# Substitutions in a minibinder against a sea anemone UspA domain protein

The target was the UspA domain-containing protein from Nematostella vectensis.

Target sequence: MSKTESILFPVDGSDHSSRAFDYYLDKVKRADDQVLLAHIVEPTGIPTPTLAHGVTRSRAEWDTIMRRMEETAREITADYEKICEAENIPFQSIWGAGNAGEGICELAKNEGADFILIGNRGLGSIKRTLLGSVTDYVVQHSHVAVLIVPPK

Starting binder: EVKVTPTENGVILTLPVRFPGDERENKLWFQIDKSGSDPEEIEEFAEEFAELILEIWEEMMRRRRRERRR

In silico complex, binder last:
């Protein structure tokens, strides 16, 4: 019996994420795997909160961030939760706010993921950096294996 | 229970919660820039932050339940 493995799967509602999970189900999945479904919103145009000044954002600002998380993450993770339920795969969902690349790496480490599953735009480009900024960061900084699934 | 994970440039706060329609324990994850603060200040902030976030979360869950009853 193979050991239980924990897979960190960052999702963003894109076709690249969908293809990555399909590949995982088809070619990689083991019977006792579990999946950590993660969606991290980046507060673009809004400074990261700092602790140096106590709570730097008002209650209303955190209300807005939390509503944005629910609006975006709920539907995105729900699609994959339904797939996991249909496939009898144990899973846990994580909704986050912060830097996506750093967050994915830290989540993998702190949650004990065995590897990170990421969909990618493509590997056949003339330019070597078409991984996307998040995927590129994760490949360079991850302490665990990273499985990158390119488009067909 | 909030978990505090120090990072090079700040702190990560992780809060266990239950998402709508999910009996499993799930998580909210927050990256906070905390450069230059001492550990005791971080812990006090984490407690205050967790209380605020969980209060907002409970309001969201109450709204979600009302929507389901319709």
């Amino acid at each position: 019996m193979s050991k239980t493995e924990s897979i960190l799967f960052p999702v963003d509602g894109s076709d690249h994420s969908s293809r990555a999970f399909d590949y995982y189900l088809d070619k990689v999945k083991r019977a006792d795997d579990q999946v950590l479904l993660a969606h991290i919103v980046e507060p673009t145009g809004i400074p990261t909160p700092t602790l140096a000044h106590g709570v730097t954002r008002s209650r209303a600002e955190w209300d807005t961030i939390m509503r944005r998380m629910e609006e975006t993450a709920r539907e995105i993770t729900a699609d994959y939760e339904k797939i996991c339920e249909a496939e009898n795969i144990p899973f846990q969902s994580i909704w986050g706010a912060g830097n996506a690349g750093e967050g994915i790496c830290e989540l993998a480490k702190n949650e004990g993921a065995d590897f990170i599953l990421i969909g990618n735009r493509g590997l056949g480009s003339i330019k070597r950096t078409l991984l996307g900024s998040v995927t590129d960061y994760v490949v360079q900084h991850s302490h665990v294996a990273v499985l990158i699934v390119p488009p067909k | 229970e909030v978990k505090v994970t120090p990072t090079e440039n700040g702190v990560i706060l992780t809060l266990p919660v239950r998402f709508p329609g999910d009996e499993r324990e799930n998580k909210l994850w927050f990256q906070i820039d905390k450069s230059g603060s001492d550990p005791e200040e971080i812990e006090e902030f984490a407690e205050e932050f967790a209380e605020l976030i969980l209060e907002i979360w409970e309001e969201m869950m109450r709204r979600r339940r009302r929507e389901r009853r319709r």

All structures and binding outcomes here are computed predictions, and none was measured.

## The binder's third strand and helix

When Q31T/I53F went into the binder, predicted affinity fell sharply. Binder Gln31 had paired its backbone with target Ala97 and hydrogen-bonded to Glu102 and the Asn99 backbone, while binder Ile53 had rested against target Trp62 and Met66. The candidate could not be placed reliably on the target. Threonine may have been too short or phenylalanine too bulky, but the two effects could not be separated.

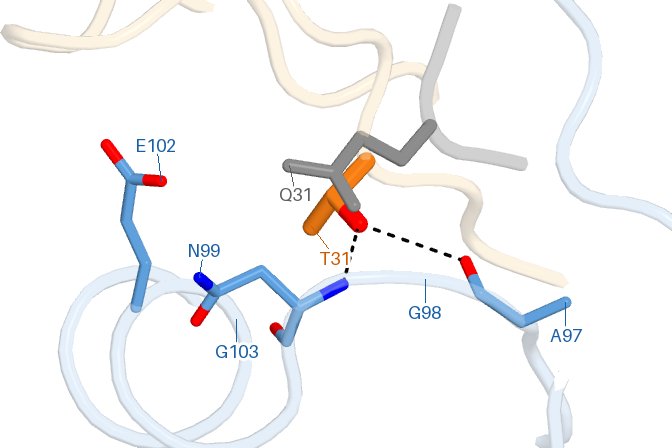
Q31T near target Ala97, Asn99 and Glu102, with the old side chain gray, the new one orange and target residues blue. Dashes in these pictures mark polar contacts in a single prediction; a bond that most other predictions lack is treated as absent in the text.

Predicted binding after Q31N/I53M was reduced. Binder Asn31 kept the bonds to target Ala97 and Glu102 but lost the one to Asn99, plausibly because it is one carbon shorter than glutamine. Binder Met53 still met target Trp62 and Met66. The missing hydrogen bond was the visible cost, although the flexible methionine may also have contributed.

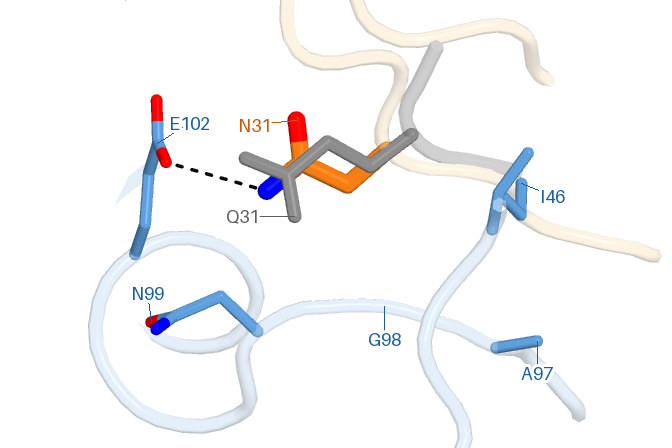
Q31N beside target Ala97, Asn99 and Glu102.

The modelled grip of the I32L/S37F variant neither tightened nor loosened. Binder Ile32 had lain along the target loop at Pro49, Thr50 and Leu51, whereas leucine contacted Trp62 instead. Binder Ser37 had only grazed that loop, and phenylalanine found no lasting partner. Position 32 seemingly traded one hydrophobic contact for another.

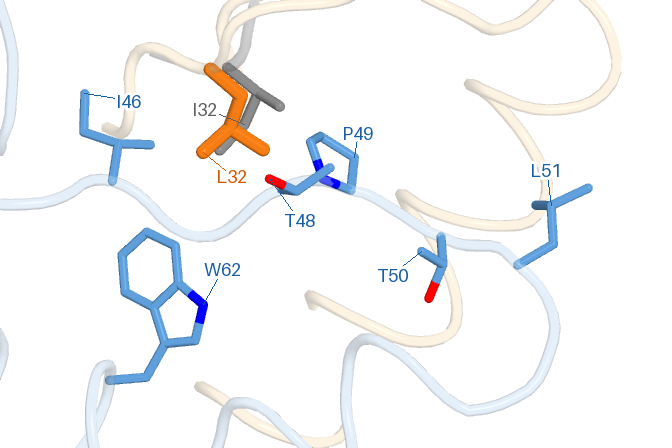
I32L with target Pro49, Thr50, Leu51 and Trp62.

E48W/E55L was predicted to reduce affinity relative to the incumbent, the best design so far. Binder Trp48 settled against target Val55, which glutamate had hardly reached. Binder Leu55 still touched target Arg59 but could not form the salt bridge that Glu55 had made. The added hydrophobic contact may not have repaid the lost charge pair.

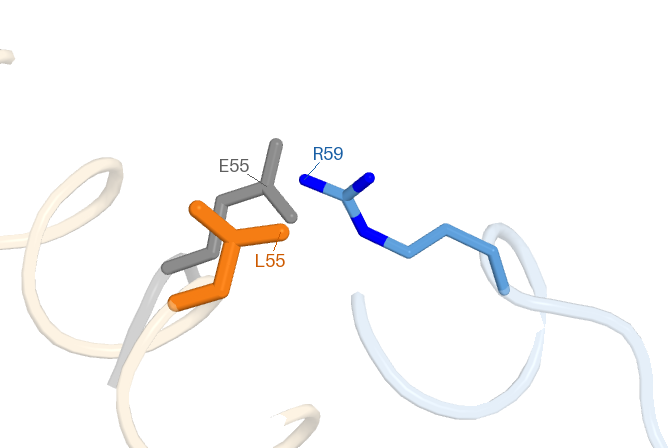
E55L next to target Arg59.

Computationally, the binder carrying R24W/I53N bound far less favorably than the incumbent. Binder Trp24 kept arginine's contact with target Phe91 and added Pro90, but Asn53 retained only Met66 and let go of Trp62. The binder shifted as a whole, and its Phe45 and Leu52 lost contacts too. A polar amide in a hydrophobic patch was a likely culprit, though Trp24 could not be cleared.

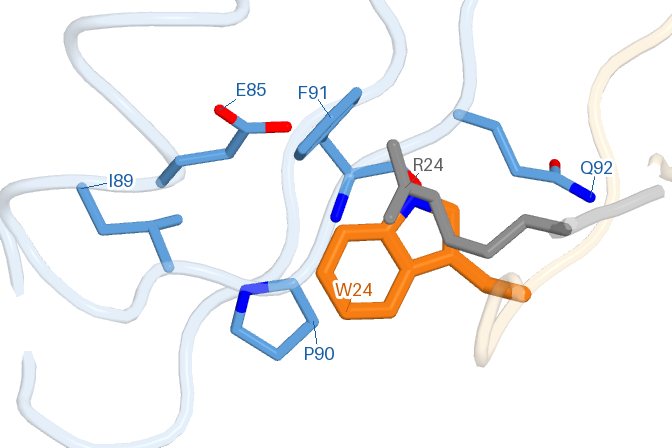
R24W near target Pro90 and Phe91.

When E25Q/F30W went into the binder, predicted affinity held. Position 25 bonded to target Gln92 through the backbone, which glutamine did equally well. Binder Trp30 kept phenylalanine's contacts with target Trp62, Met66, Met69 and Ala97 and added Pro49, while binder Ile53 lost Trp62. The larger ring seemed to fit without any net benefit.

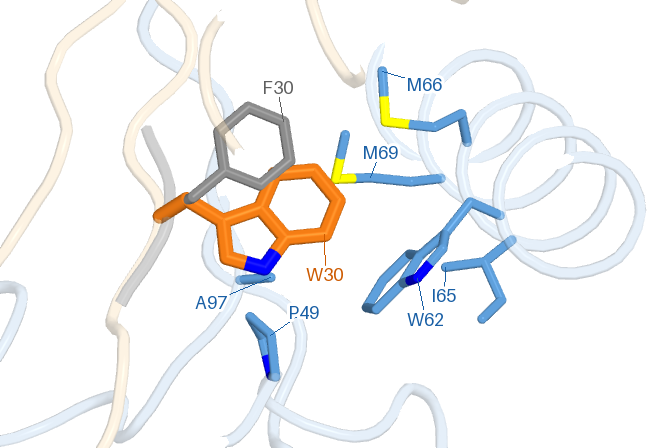
F30W among target Pro49, Trp62, Met66, Met69 and Ala97.

Binding after L52Q/R64Q was computed to be weaker. Binder Gln64 replaced an arginine sitting close to the like-charged target Arg74 and hydrogen-bonded to Glu70, which looked helpful. However, binder Gln52 only brushed target Arg59 and Trp62, where leucine had fitted closely. That lost packing probably outweighed any electrostatic relief.

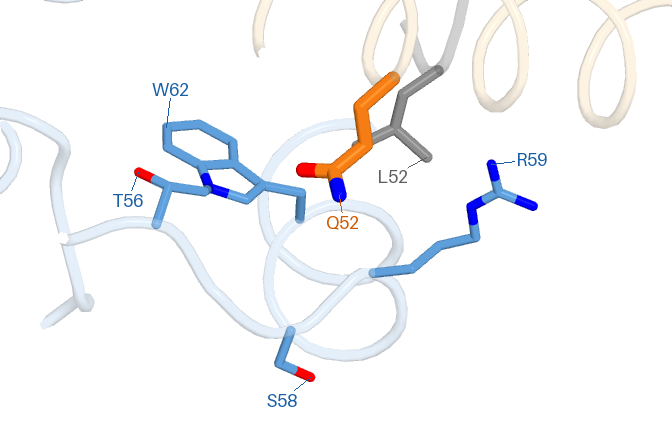
L52Q beside target Arg59 and Trp62.

## The rim of the interface and the paired strands

The predicted grip of the T5I/F19R variant tightened. On the binder's first strand, Ile5 made firm contact with target Asn110, which threonine had only skimmed. Binder Phe19 had lain against target Ser93 and Trp95; arginine kept Trp95 and added a salt bridge to Glu81. Its long chain could supply nonpolar contact while its tip paired with an acid. Either substitution might have driven the gain, and both were carried forward in the new incumbent.

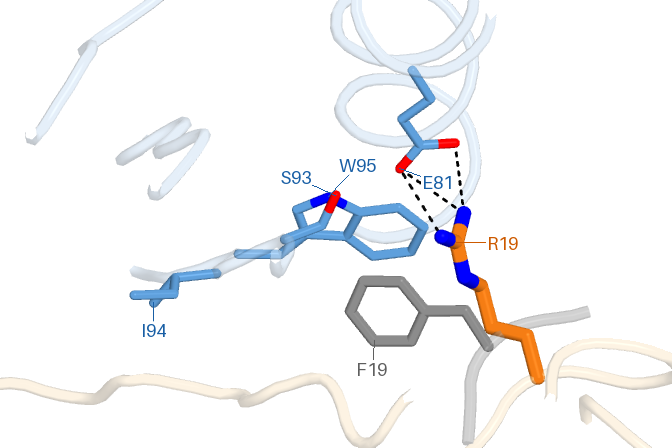
F19R with target Glu81, Ser93 and Trp95.

I5Y/I32M was predicted to preserve the new incumbent's affinity. Binder Tyr5 met target Asn110 as isoleucine had, while Met32 slackened the contact with target Pro49. Neither position appeared to demand one exact shape, and the substitutions were not kept.

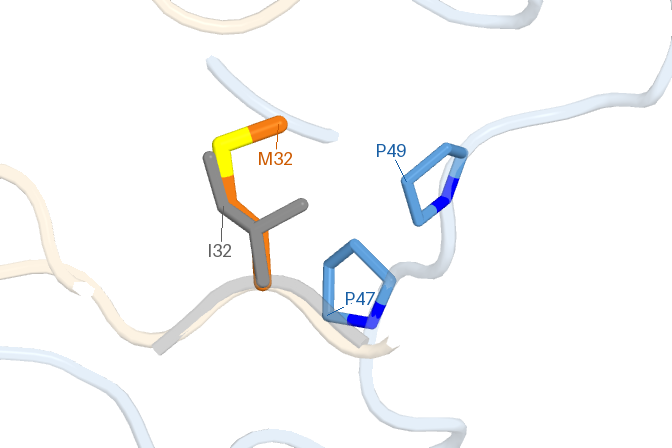
I32M near target Pro47 and Pro49.

Computationally, the binder carrying E25T/L28F bound less well than the incumbent. Binder Phe28 pressed against target Met66, Met69 and Trp95, all of which leucine had only lightly touched. Yet Thr25 lost the backbone bond to target Gln92, and neighboring binder Asn26 lost its bond to Ser93. Fraying at this end of the strand pairing might have mattered, or the ring might have crowded its site.

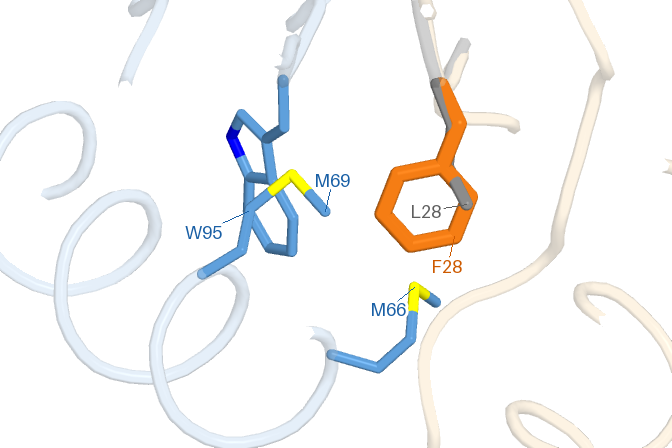
L28F against target Met66, Met69 and Trp95.

With I42F/M61L in the binder, predicted affinity stayed level. Binder Phe42 took over isoleucine's contact with target Leu51, and Leu61 gave up methionine's contact with target Glu70. The bonds from binder Glu25 and Asn26 disappeared here too, while binder Arg19 and Pro20 gained bonds to target Ser93 and Arg74. Those may have compensated, or fraying alone may not have explained the previous decline.

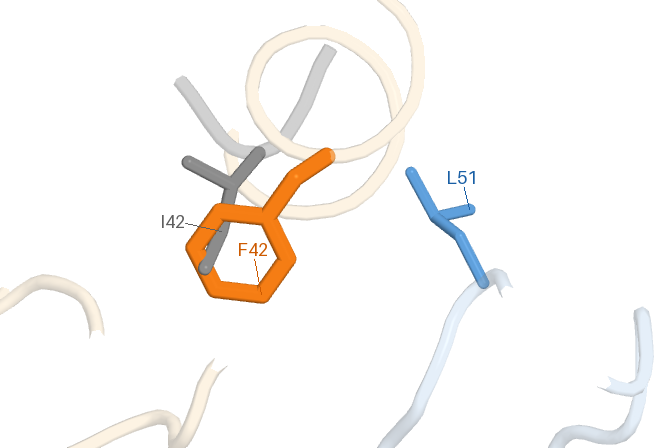
I42F beside target Leu51.

Predicted binding after W29Q/R63E was essentially unchanged. Binder Trp29 had covered target Ile40, Gly96, Ala97, Gly103 and Leu107. Glutamine kept Leu107 and the backbone pairing with Trp95 and Ala97, and it hydrogen-bonded to the Gly103 backbone. Binder Arg63 had bridged to target Asp63 while sitting near the like-charged Arg67, whereas glutamate paired with Arg67 itself. A better charge match could have offset the lost ring, but neither effect was isolated.

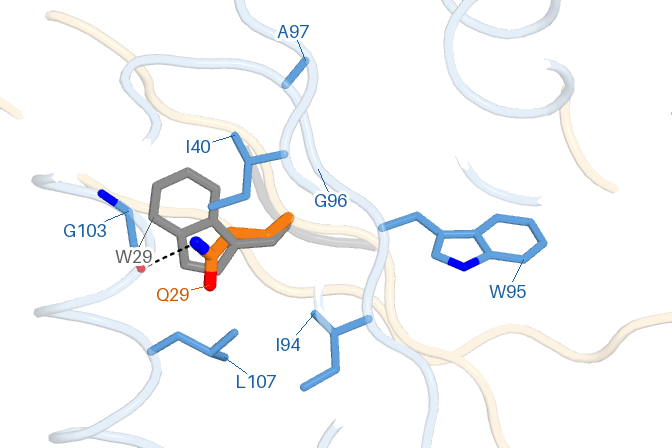
W29Q with target Ile40, Trp95, Ala97, Gly103 and Leu107.

## The binder's helix and the loop before it

The modelled grip of the I56Q/W57L variant loosened greatly. Binder Ile56 had nestled among target Arg59, Trp62, Asp63 and Met66, and glutamine retained only Asp63. Binder Trp57 had reached target Glu70 and Trp95, while the smaller leucine held nothing consistently. Together the substitutions appeared to hollow out the hydrophobic center of the interface.

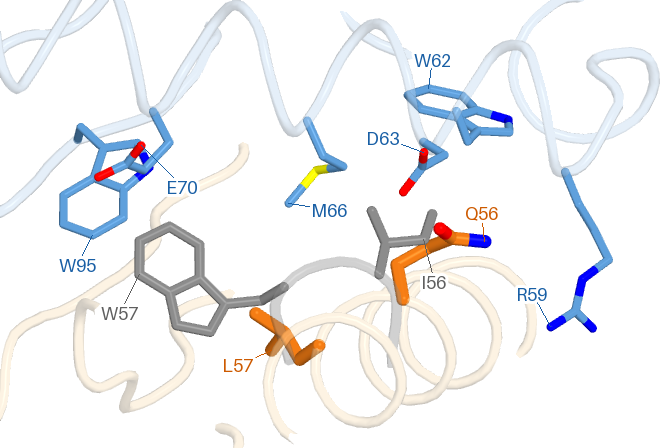
I56Q/W57L facing target Arg59, Trp62, Asp63, Met66, Glu70 and Trp95.

S37F/E41Q was expected to leave affinity about where the incumbent had it. Binder Ser37 touched target Leu51 in the incumbent, and phenylalanine merely grazed Thr50 and Leu51. Binder Gln41 lost glutamate's already faint contact with Leu51. Both positions seemed too peripheral to matter much.

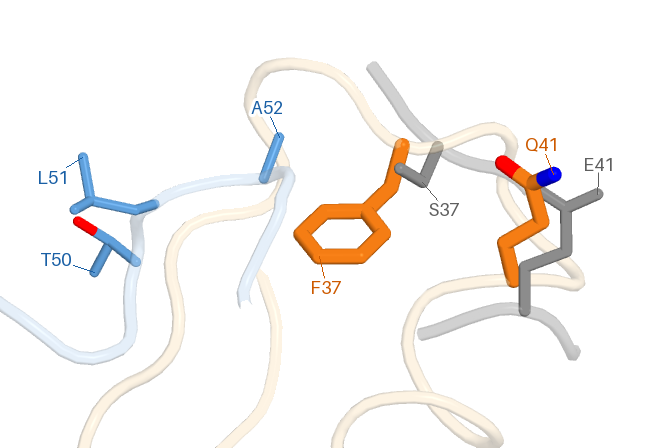
S37F/E41Q near target Thr50, Leu51 and Ala52.

Computationally, the binder carrying R19K/L52F compared unfavorably with the incumbent. Binder Lys19 reproduced arginine's contacts with target Glu81 and Trp95, and Phe52 kept leucine's with Arg59 and Trp62 while adding Val55. The contacts did not explain the decline. Still, both candidates that replaced Leu52 had fared worse, hinting that leucine's size and shape suited the site.

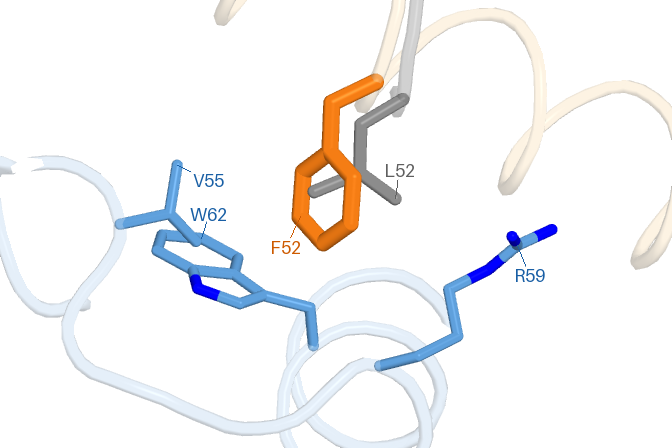
L52F among target Val55, Arg59 and Trp62.

## Across the strand pairing and the helix face

When N26T/W29I went into the binder, predicted affinity held steady. Binder Thr26 lost asparagine's hydrogen bond to the target Ser93 backbone but lay against Ser93 and Trp95. Binder Ile29 kept the backbone pairing and the contacts with target Ile40 and Gly96, gaining Ile94 but no longer reaching Gly103 or Leu107. Both new residues favor strands, which may have offset their shorter reach.

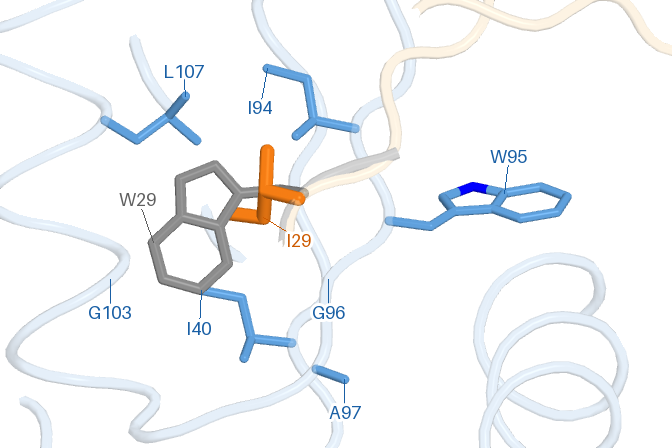
W29I with target Ile40, Ile94, Gly96, Gly103 and Leu107.

Binding after F45M/I53L was computed to be about the same. Binder Met45 kept target Leu51 but lost phenylalanine's contact with Pro49. Binder Leu53 met target Trp62 and Met66, where the incumbent's isoleucine met only Met66. Candidates with phenylalanine, methionine or asparagine at 53 had all declined, so a branched aliphatic residue seemed preferred, although each had carried a second substitution.

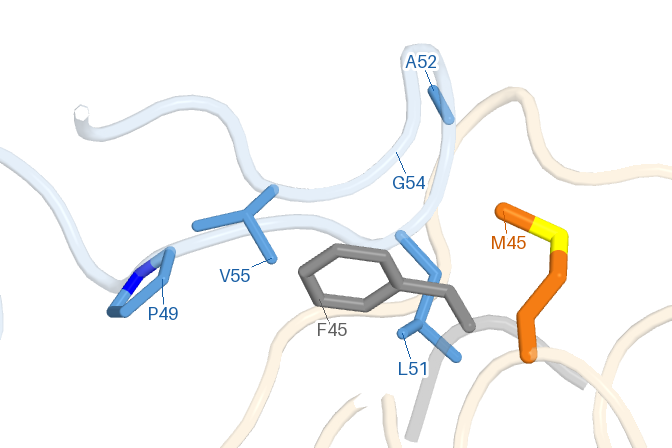
F45M near target Pro49 and Leu51.

The predicted grip of the W29F/R63E variant tightened. Binder Phe29 preserved tryptophan's contacts with target Ile40, Gly96, Ala97, Gly103 and Leu107, along with the backbone pairing. Binder Glu63 again bridged to target Arg67, replacing arginine's bridge to Asp63, and binder Arg19 switched from target Glu81 to Glu70.

Since W29Q/R63E had only broken even, phenylalanine evidently served better than glutamine at 29, probably because a flat ring lay well over the small glycine and alanine residues. Whether it beat tryptophan or simply let Glu63 pay off remained open. Both substitutions joined the incumbent.

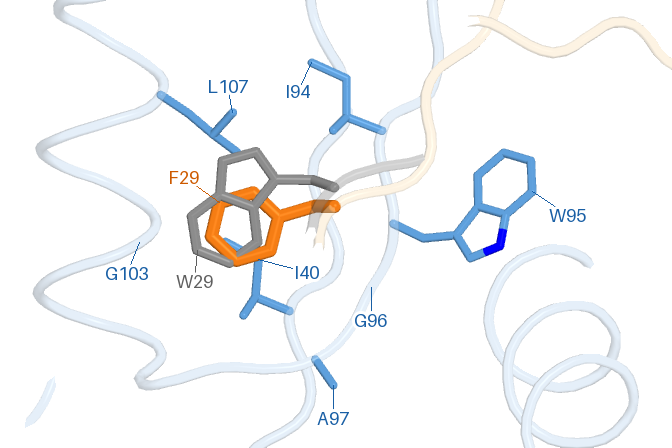
W29F over target Ile40, Gly96, Ala97, Gly103 and Leu107.

F29P/E63F was predicted to reduce affinity severely relative to that incumbent. No dependable bound arrangement emerged. Binder Phe29 had paired with target Trp95 and Ala97, and proline lacks the backbone NH that such pairing needs, besides offering no aromatic ring. Binder Phe63 could not replace the salt bridge to target Arg67 either. Disruption of the strand was the likelier main cause.

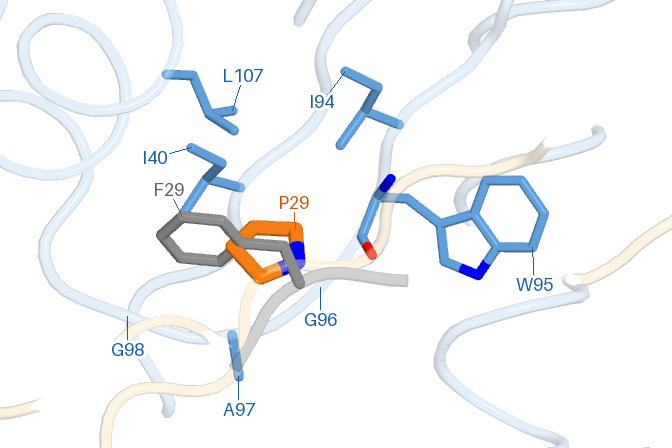
F29P laid onto the earlier design's pose, near target Trp95, Gly96, Ala97 and Leu107.

## What the target wants from a binder

The best design overall carried T5I/F19R/W29F/R63E and was predicted, with a confidently modelled interface, to bind better than the start.

Final binder: EVKVIPTENGVILTLPVRRPGDERENKLFFQIDKSGSDPEEIEEFAEEFAELILEIWEEMMRERRRERRR

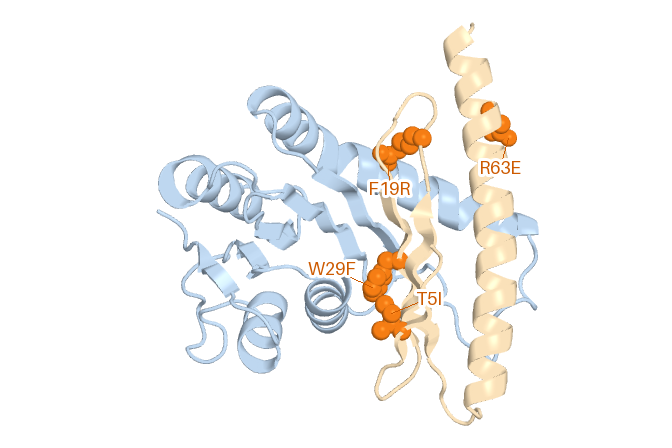
The whole final complex, with the target pale blue, the binder pale orange and the side chains that differ from the start as orange spheres.

The predictions favored an intact binder strand, with positions 27, 29 and 31 pairing with the backbone of target Ser93, Trp95 and Ala97. Phenylalanine did best at binder position 29, alongside Glu63, and glutamine at 31 had the reach to bond to both target Asn99 and Glu102.

They also favored hydrophobic cover for target Trp62, Met66, Met69 and Trp95. On the binder, that meant an aromatic at 30, leucine at 52, isoleucine or leucine at 53, and Ile56 with Trp57. Around this core, the better designs had a bulky binder residue at 5 against target Asn110, arginine at 19 near target Glu70 or Glu81, and glutamates at 55 and 63 facing target Arg59 and Arg67, though none of these was tested alone.

The predictions argued against proline in the paired strand, a shorter side chain at binder position 31, and polar residues at 52, 53 or 56. Extra bulk was no dependable route to improvement, since larger rings at binder positions 28, 30, 48 and 52 added contacts without yielding a better candidate.